The target is a DinB superfamily protein from Chthonomonas.

Target sequence: MRVQDYVAEHTRAIAESLAHFVRTTAPDKLNWRVPVSDGVTTRSVLDLVAECVAVNYSFASYLHGEPHDMEPPVFQEAEPALQALLESADALAKSIESLSDADLEREYERRNARIPGHRFILMGYRNMAYHAGQVNFIQTLYGDTEFHVPPNWR

Starting minibinder sequence: SVEELLEKVLEKAKKRGFNDPKSFLIFFIFAYKTGNYDFLKAFGVDEDDLKDLEDLVRLMRKYLEEKEN

Predicted structure:
């Protein structure tokens, strides 16, 4: 199995896991911004999905030599957000699958960092995994202590 | 028309939360160049529209190169 195929597979899989946590979030909590210290704005579940969508498309564009950092979309409803999440993860996964072994050894420059390709391809996966944990934690904060184990973790 | 197809694509993008049309079109062109037709179809390019894709992308590039006039 090529490294590209392995990382692409897990990029798609973690998007499905994140989608599961979004689907198990109470509908009236999808746009809930957890109240914290005065003057601090938190991100809702749908804000976190929008971040993942923008990151997935952004890294895909870098991998194909047309780098652009996407502005996060704004989602009001779960269904458009979930569709965009899965589509963006698939786009990134396809970009990773298209890379040669030489592409894994070159450097990609983003926001004044030079990152080798074999690390750069992990960034979408890492971001989605990080935010999946945040979504599950938001569920706990409104009283839902169910783990909501994603089906693809079994 | 190709202009009507561009309007349809941008309208679908906006309804899905992509409020920056220039940023979105960069990714649309990228999807075209990499053969990601599932992406294109998700944003309103039907099988009947595929024959017009090259002209659509040319129009999108002109939109992205927008100059003051």
């Amino acid at each position: 199995m090529r490294v590209q195929d392995y990382v692409a597979e897990h990029t798609r899989a973690i998007a499905e896991s994140l989608a599961h946590f979004v689907r198990t979030t109470a509908p009236d909590k999808l746009n809930w911004r957890v109240p914290v210290s005065d003057g601090v704005t938190t991100r809702s579940v749908l804000d976190l999905v929008a971040e993942c969508v923008a990151v997935n498309y952004s890294f895909a564009s870098y991998l194909h030599g047309e780098p652009h950092d996407m502005e996060p979309p704004v989602f009001q409803e779960a269904e458009p957000a979930l569709q965009a999440l899965l589509e963006s993860a698939d786009a990134l996964a396809k970009s990773i699958e298209s890379l040669s072994d030489a592409d894994l050894e070159r450097e990609y420059e983003r926001r004044n960092a030079r990152i080798p390709g074999h690390r750069f391809i992990l960034m979408g996966y890492r971001n989605m995994a990080y935010h999946a944990g945040q979504v599950n934690f938001i569920q706990t904060l409104y009283g839902d202590t169910e783990f909501h184990v994603p089906p693809n973790w079994r | 028309s190709v202009e009507e197809l561009l309007e349809k694509v941008l309208e679908k993008a906006k309804k899905r939360g992509f409020n920056d049309p220039k940023s979105f079109l960069i990714f649309f062109i990228f999807a075209y160049k990499t053969g990601n037709y599932d992406f294109l179809k998700a944003f309103g390019v039907d099988e009947d529209d595929l024959k017009d894709l090259e002209d659509l992308v040319r129009l999108m590039r002109k939109y992205l190169e927008e100059k003051e006039n």

Every structure and binding outcome below was computed, and none was measured.

## Mutant 1: F30N+N36D+F43Y

F30N+N36D+F43Y made the binder's predicted binding worse than that of the starting design, which remained the running best. The replacements made binder helices 2 and 3 more polar and put a negative charge in the loop between them. Neither design could be placed reliably on the target, so no contact explained the difference.

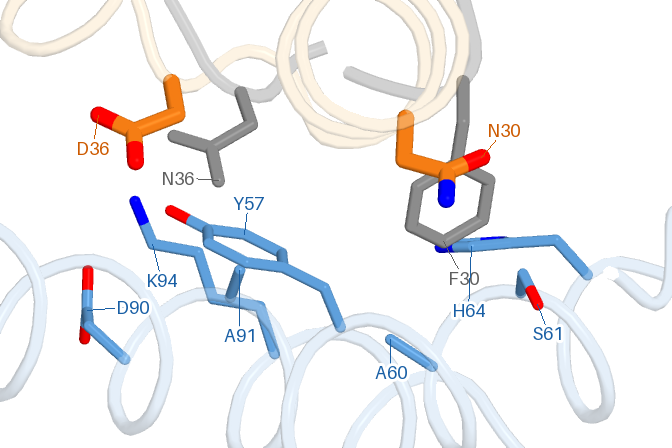
F30N and N36D near target Tyr57, His64 and Lys94, with old side chains in gray, new ones in orange and target residues in blue. Throughout, dashed lines are the polar contacts of just the one model drawn; the text goes by what most predictions agree on, which may be fewer bonds.

## Mutant 2: G17A+N19K

With G17A+N19K, predicted binding deteriorated, and the pair was dropped. Both replacements lay in the binder loop after helix 1, where alanine allows fewer backbone shapes than glycine and lysine adds a positive charge. The position on the target stayed uncertain, leaving the cause unknown.

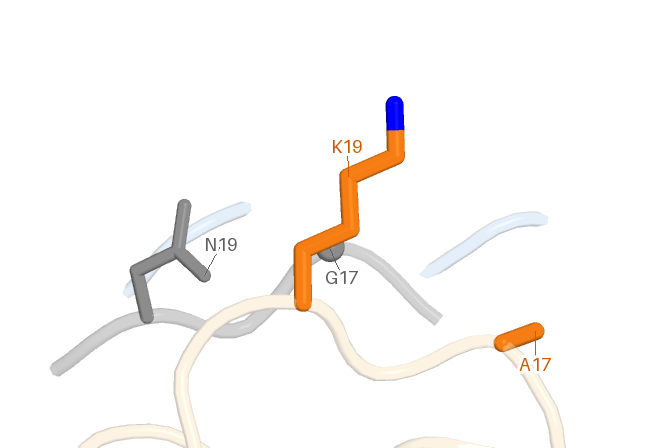
G17A and N19K, with the old binder laid onto the new pose and no target residue close enough to draw.

## Mutant 3: G17P+F18D+T34I

Once the binder acquired G17P+F18D+T34I, the modelled complex was less stable. Proline constrained the same loop, aspartate replaced an aromatic ring beside it, and isoleucine removed a hydroxyl from helix 2. There was no dependable pose in which to weigh these changes, and none was kept.

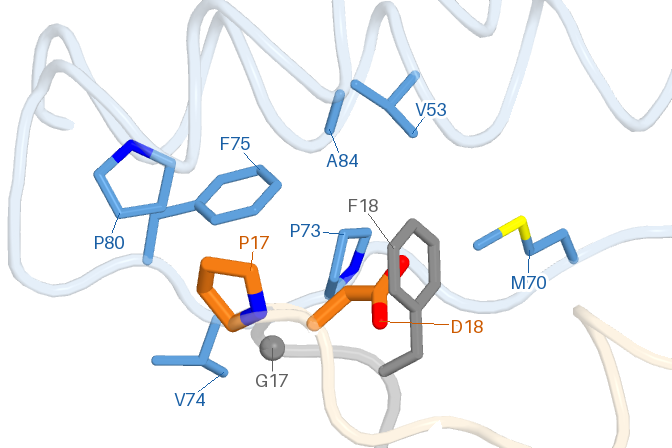
F18D and G17P near target Val53, Met70, Pro73 and Val74.

## Mutant 4: R16P+N36D

R16P+N36D was predicted to make the binder bind worse. Proline took a positive charge and a backbone hydrogen-bond donor from the end of binder helix 1, while Asp36 added a negative charge to a loop. With the binding geometry unresolved, neither could be singled out, and the starting design stood.

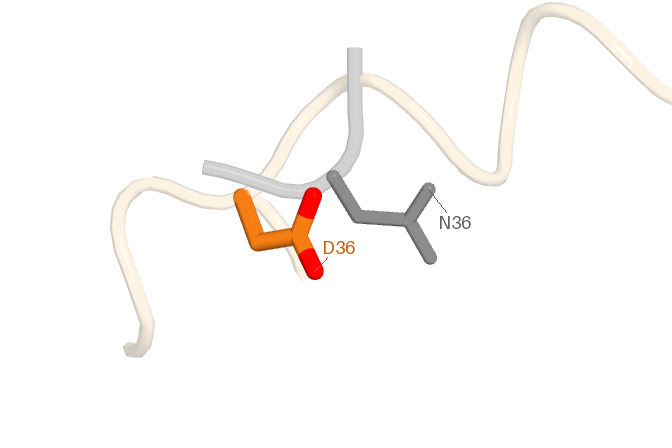
N36D, with the old binder laid onto the new pose and no target residue within drawing range.

## Mutant 5: N19D+F27H

For N19D+F27H, computed binding weakened. The binder gained an acid in its first loop and exchanged a hydrophobic ring in helix 2 for a smaller, polar one. No trustworthy contacts were available to account for the result, and the mutant was set aside.

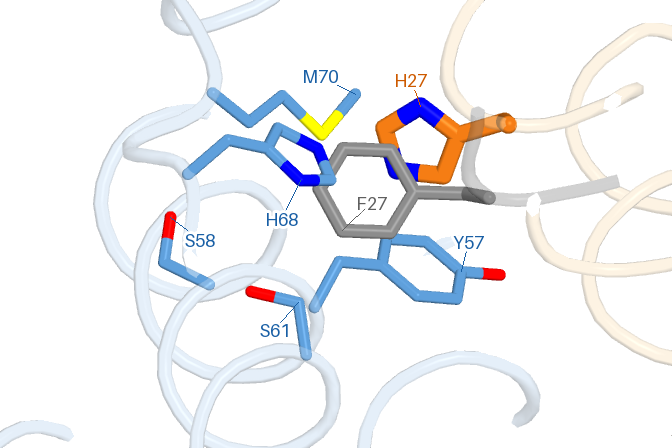
F27H near target Tyr57, Ser58, Ser61, His68 and Met70.

## Mutant 6: G17A+F39H

A binder carrying G17A+F39H formed a less stable predicted complex and was not kept. Alanine again replaced the loop glycine, this time alongside a polar ring in binder helix 3. Both mutants containing G17A had lost ground, but each had a second replacement and an uncertain pose, so the alanine's role remained open.

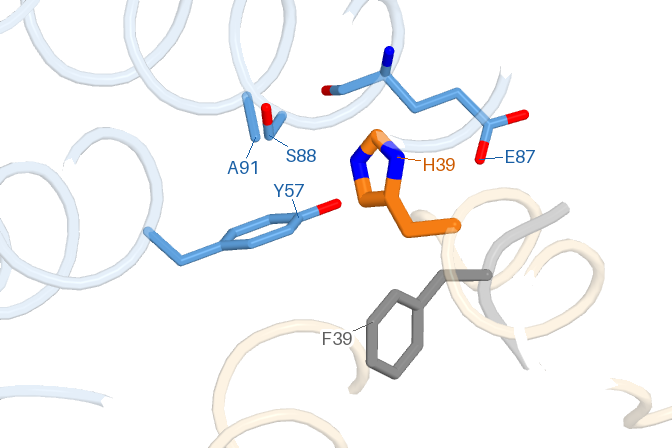
F39H near target Tyr57, Glu87, Ser88 and Ala91, with the old binder laid onto the new pose.

## Mutant 7: F18L+F30T

F18L+F30T left the binder with poorer expected binding. Two of its aromatic rings, in the first loop and helix 2, gave way to smaller side chains. The model still found no convincing placement that might explain the decline, and the running best was unchanged.

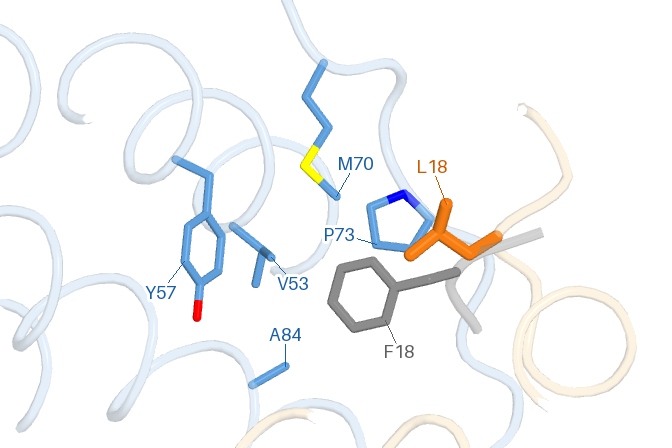
F18L near target Val53, Tyr57, Met70, Pro73 and Ala84.

## Mutant 8: F27P

With F27P, predicted binding improved, and this mutant became the running best. The binder now had a credible pose, with Pro27 in helix 2 resting against target Tyr57 and Met70. Proline's nonpolar ring suits such neighbors, although it usually strains a helix. Because the old Phe27 had no reliable contacts for comparison, the gain did not establish a general preference for proline here.

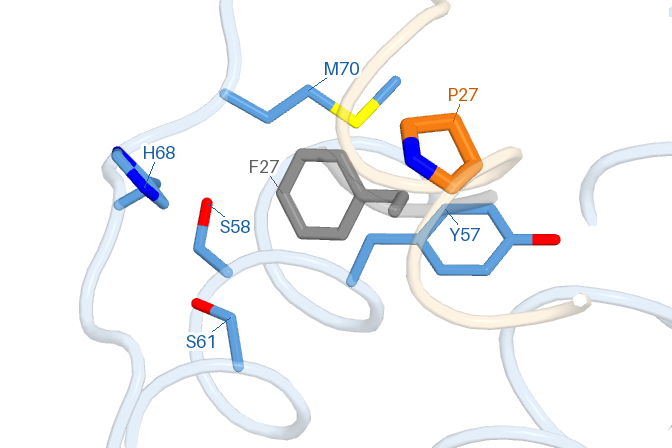
F27P near target Tyr57, Ser58, Ser61, His68 and Met70.

## Mutant 9: T34H+N36D

When the binder took on T34H+N36D, the modelled complex became more stable. Binder Thr34, in helix 2, had only grazed target His64, whereas the larger His34 packed against target Lys94. Binder position 36 made no lasting contact as either asparagine or aspartate. Elsewhere, binder Leu64 came to lie against target His68.

The added packing may have helped, but the two replacements were not tested separately. Both were carried forward.

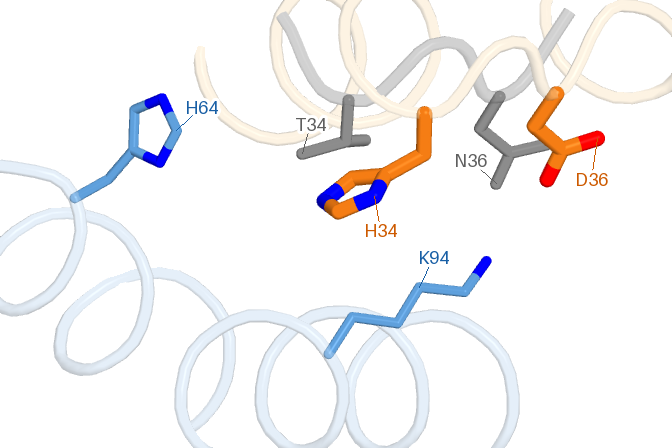
T34H and N36D near target His64 and Lys94.

## Mutant 10: F30Y

F30Y made the binder bind worse in the prediction. Binder Phe30, in helix 2, had packed against target Ala60, His64 and Ala91. Tyr30 kept His64 and Ala91 and formed hydrogen bonds to the target's Ala91 backbone and Ser95, but lost Ala60.

Accommodating the hydroxyl may have displaced the ring. A polar group also gives up water on entering an interface, so new hydrogen bonds need not bring a net gain. Phe30 stayed in the running best.

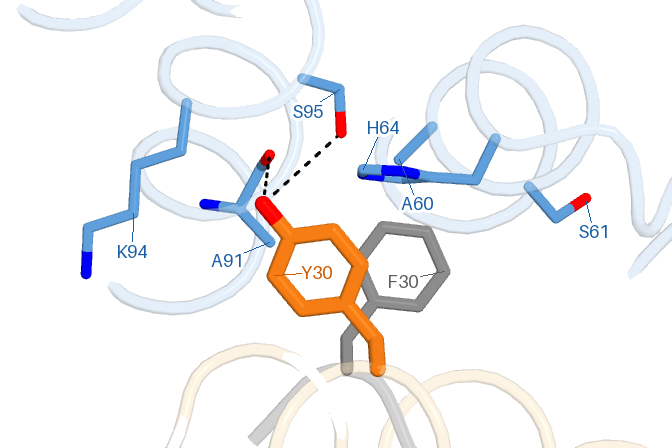
F30Y near target Ala60, His64, Ala91 and Ser95.

## Mutant 11: R61E

For R61E, predicted binding deteriorated. Binder Arg61, in helix 4, had formed a salt bridge with target Glu66, and Glu61 put a negative charge beside that same acid. Turning attraction into repulsion probably accounted for the loss in this pose. Binder Arg16 gained a salt bridge with target Glu87, while binder Asp20 lost its packing against target Glu71. The replacement was not adopted.

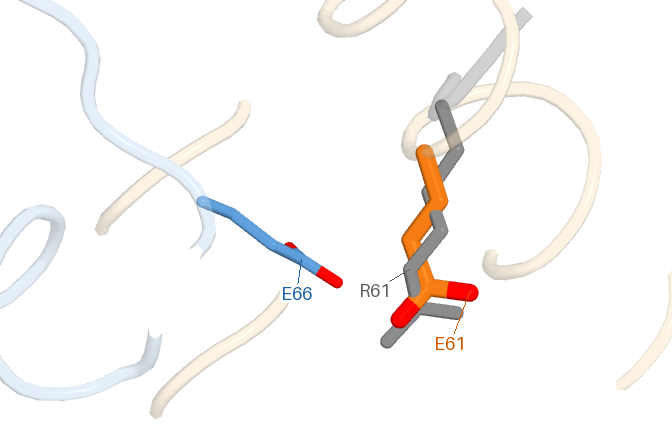
R61E beside target Glu66.

## Mutant 12: P27F+F30H

With P27F+F30H in the binder, the predicted complex was far more stable. The pose shifted as well. Where binder Pro27 had touched target Tyr57 and Met70, the restored Phe27 also reached Ser58, His68 and Asp69. Binder His30 left the Ala60, His64 and Ala91 patch that Phe30 had occupied, packing against target Ser61 and Glu66 and hydrogen-bonding to the latter.

Elsewhere, binder Arg16 packed against target Gln83 and formed a salt bridge with Glu87, and binder Phe18 met target Val53. Binder Ile26 lost target Tyr57 and Met70, and binder Arg61 lost its bridge to target Glu66.

The starting design had also carried Phe27, so that ring alone was not sufficient. Its broad packing plausibly worked together with a polar His30 and the replacements already kept. This mutant became the running best.

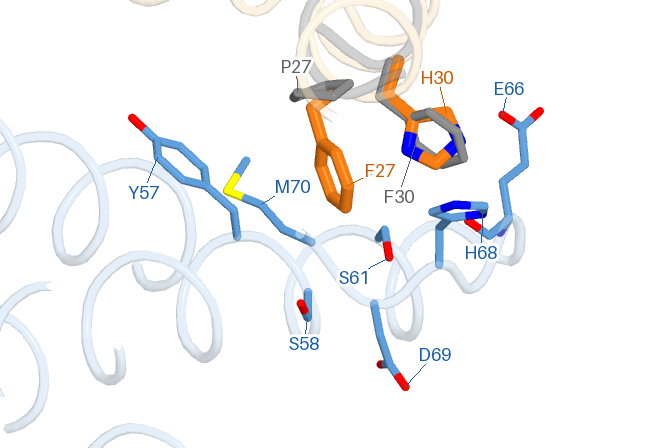
P27F and F30H near target Tyr57, Ser61, Glu66, His68 and Met70, with the old binder laid onto the new pose.

## Mutant 13: R16Q+H34L+D36N

R16Q+H34L+D36N made the binder's computed binding far worse, and the pose became unreliable. In the running best, binder Arg16 paired with target Glu87, binder His34 now lay against target His64, and binder Asp36 had a salt bridge with target Lys94. Glutamine and asparagine can hydrogen-bond but carry no charge, so losing both bridges was a likely cause. Leucine's share could not be separated, and the mutant was discarded.

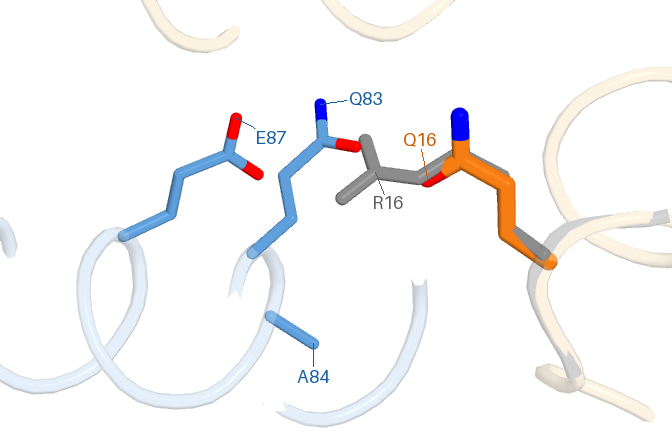
R16Q near target Gln83, Ala84 and Glu87.

## Mutant 14: R16Y+F39M

With R16Y+F39M, expected binding fell sharply. No reliable pose remained. Tyrosine could not reproduce the charge pairing of binder Arg16 with target Glu87, and flexible methionine replaced the flat ring of binder Phe39, which had packed from helix 3 against target Tyr57. Either loss could have mattered, and neither replacement was kept.

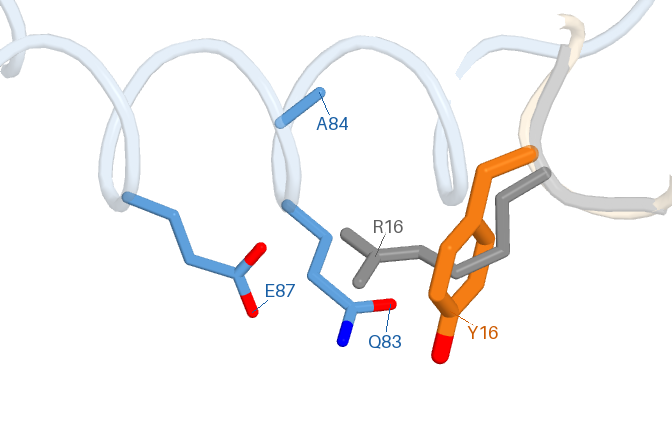
R16Y near target Gln83, Ala84 and Glu87, with the mutant laid onto the earlier pose.

## Mutant 15: R16K+F18Y+F39N

After the binder acquired R16K+F18Y+F39N, the modelled complex was much less stable. Its placement was again uncertain. Binder Phe18 had sat against target Val53, Met70 and Pro73, a nonpolar patch that may accommodate a hydroxyl poorly. Binder Asn39 offered no ring to target Tyr57. Lysine preserved the charge at binder position 16, but the accompanying changes hid whether it could stand in for arginine. The running best stood.

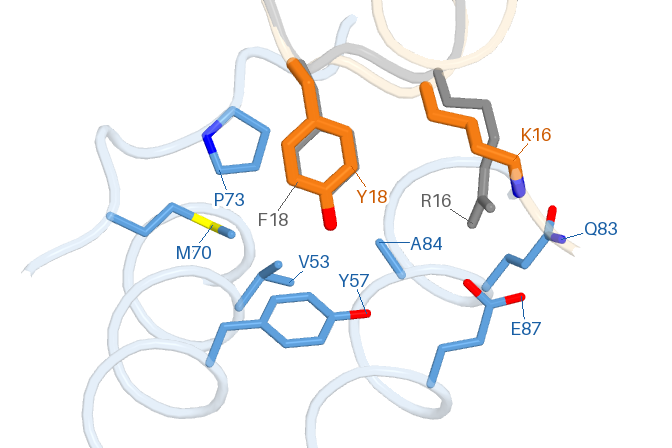
F18Y and R16K near target Val53, Met70, Pro73 and Glu87, with the mutant laid onto the earlier pose.

## Mutant 16: R16I+D20V+F27L

R16I+D20V+F27L was predicted to make the binder bind far worse. The mutant had no well-defined pose and was dropped. Binder Asp20 had touched target Glu71 despite their like charges, so valine might have offered some relief. However, isoleucine removed the charge that binder Arg16 presented to target Glu87, and leucine replaced the broadly packed binder Phe27. Those losses could have masked any benefit.

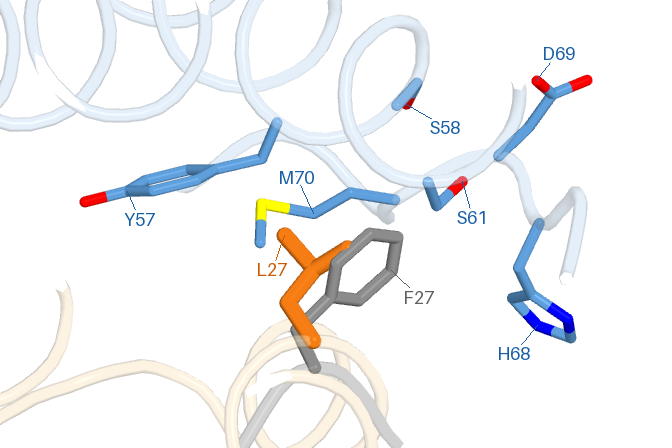
F27L near target Tyr57, His68 and Met70, with the mutant laid onto the earlier pose.

## Mutant 17: L25I+D49E

For L25I+D49E, predicted binding held about steady. Binder positions 25, in helix 2, and 49, in helix 4, had no persistent contact with the target before or after. Both replacements preserved the side chain's general chemistry, which fitted the lack of effect. The running best did not change.

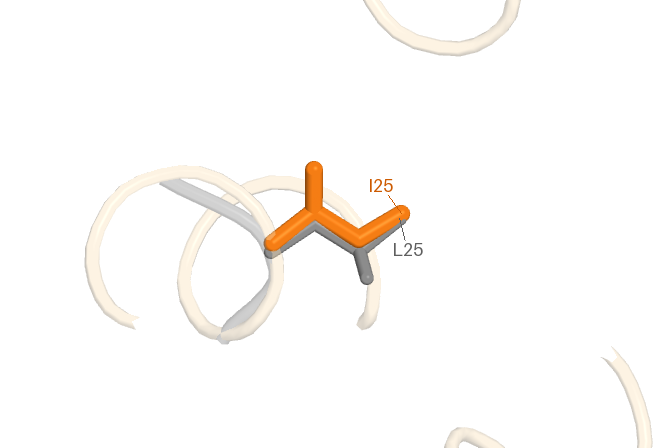
L25I, with no target residue near enough to draw.

## Mutant 18: K33R+D49E+R61E

With K33R+D49E+R61E in the binder, the computed complex was more stable, and all three were carried forward. Binder Lys33, in helix 2, had packed against target Glu66 and formed a salt bridge with it. Arg33 kept the bridge without the packing. Arginine's guanidinium group can pair well with a carboxylate, but the contacts did not clearly explain the gain.

Binder positions 49 and 61 made no lasting target contact in either design. R61E had been unfavorable when it faced target Glu66, and the shift in pose had presumably removed that penalty.

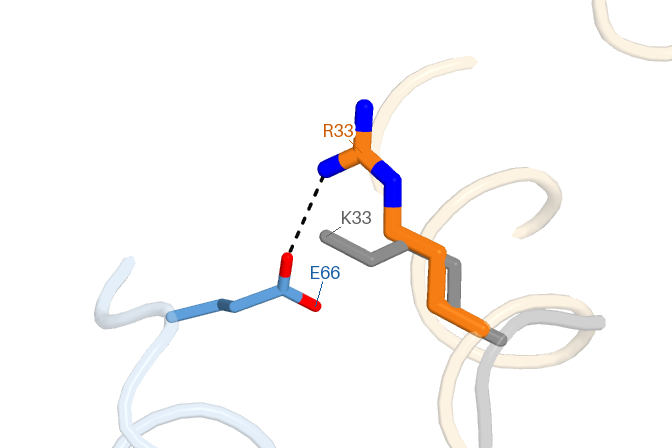
K33R beside target Glu66.

## Mutant 19: G17E+F18Y+F27L

G17E+F18Y+F27L left the binder with far weaker predicted binding and no dependable pose. Binder Gly17 had made a backbone-to-backbone hydrogen bond with target Val74, possibly using a loop shape that glutamate adopts less easily. Tyr18 added a hydroxyl where binder Phe18 had met target Val53, Tyr57, Met70 and Pro73. Leu27 offered less surface than binder Phe27, which had spanned target Tyr57, Ser58, Ser61, His68, Asp69 and Met70. Any of these could have contributed, and none was kept.

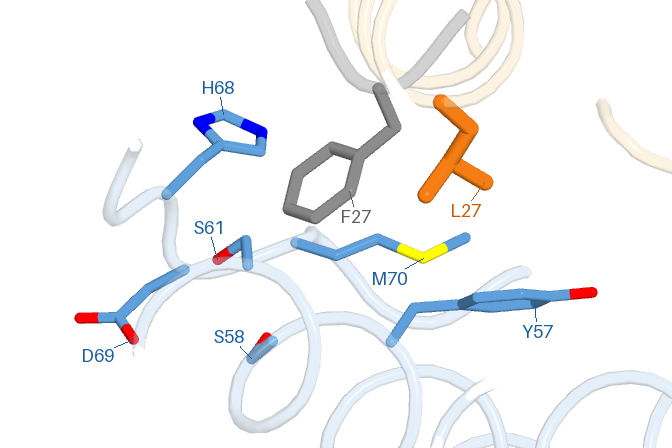
F27L near target Tyr57, Ser58, Ser61, His68, Asp69 and Met70.

## The overall best design

Mutant 18 was the overall best, with a confidently modelled interface and far better predicted binding than the start. It carried F30H+K33R+T34H+N36D+D49E+R61E, with position 27 back at its original phenylalanine.

Final sequence: SVEELLEKVLEKAKKRGFNDPKSFLIFFIHAYRHGDYDFLKAFGVDEDELKDLEDLVRLMEKYLEEKEN

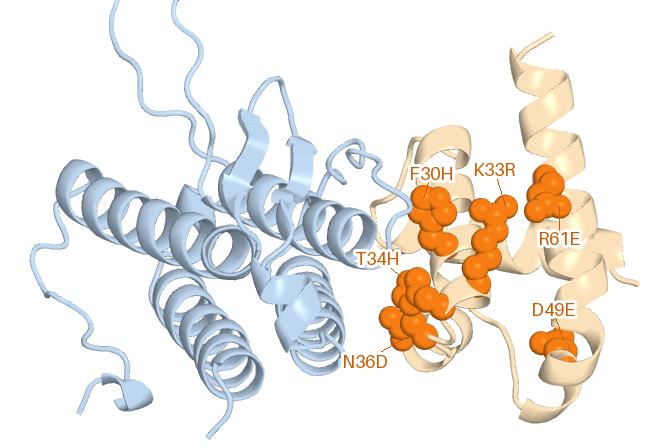
The whole final complex, with the target in pale blue, the binder in pale orange and side chains that differ from the start as orange spheres.

## What this target wants from a binder

The predictions favored an aromatic center, with binder Phe18, Phe27 and Phe39 all meeting target Tyr57, and the first two also covering Met70. Beside it, binder Ile26 packed against target His68. Binder Gly17 and Ser23 hydrogen-bonded to the target backbone at Val74 and Glu71, respectively, which argued for keeping these small residues.

Around that center, the models favored complementary charges: binder Arg16 for target Glu87, binder Arg33 for target Glu66, and binder Asp36 and Asp38 for target Lys94. Histidines at binder positions 30 and 34 supplied polar rings against target Glu66 and His64. Binder positions 25 and 49 tolerated conservative replacements, and position 61 accepted an acid once it no longer faced the target.

The predictions disfavored an acid placed beside target Glu66 and, in the earlier pose, tyrosine at binder position 30. They also went against mutants that removed Arg16 or Gly17, or made the central phenylalanines smaller or more polar, although those replacements came in groups and their individual costs remained unknown. Like charges persisted between binder Asp20 and target Glu71 and between binder Asp38 and target Asp90, and relieving either was never tested on its own.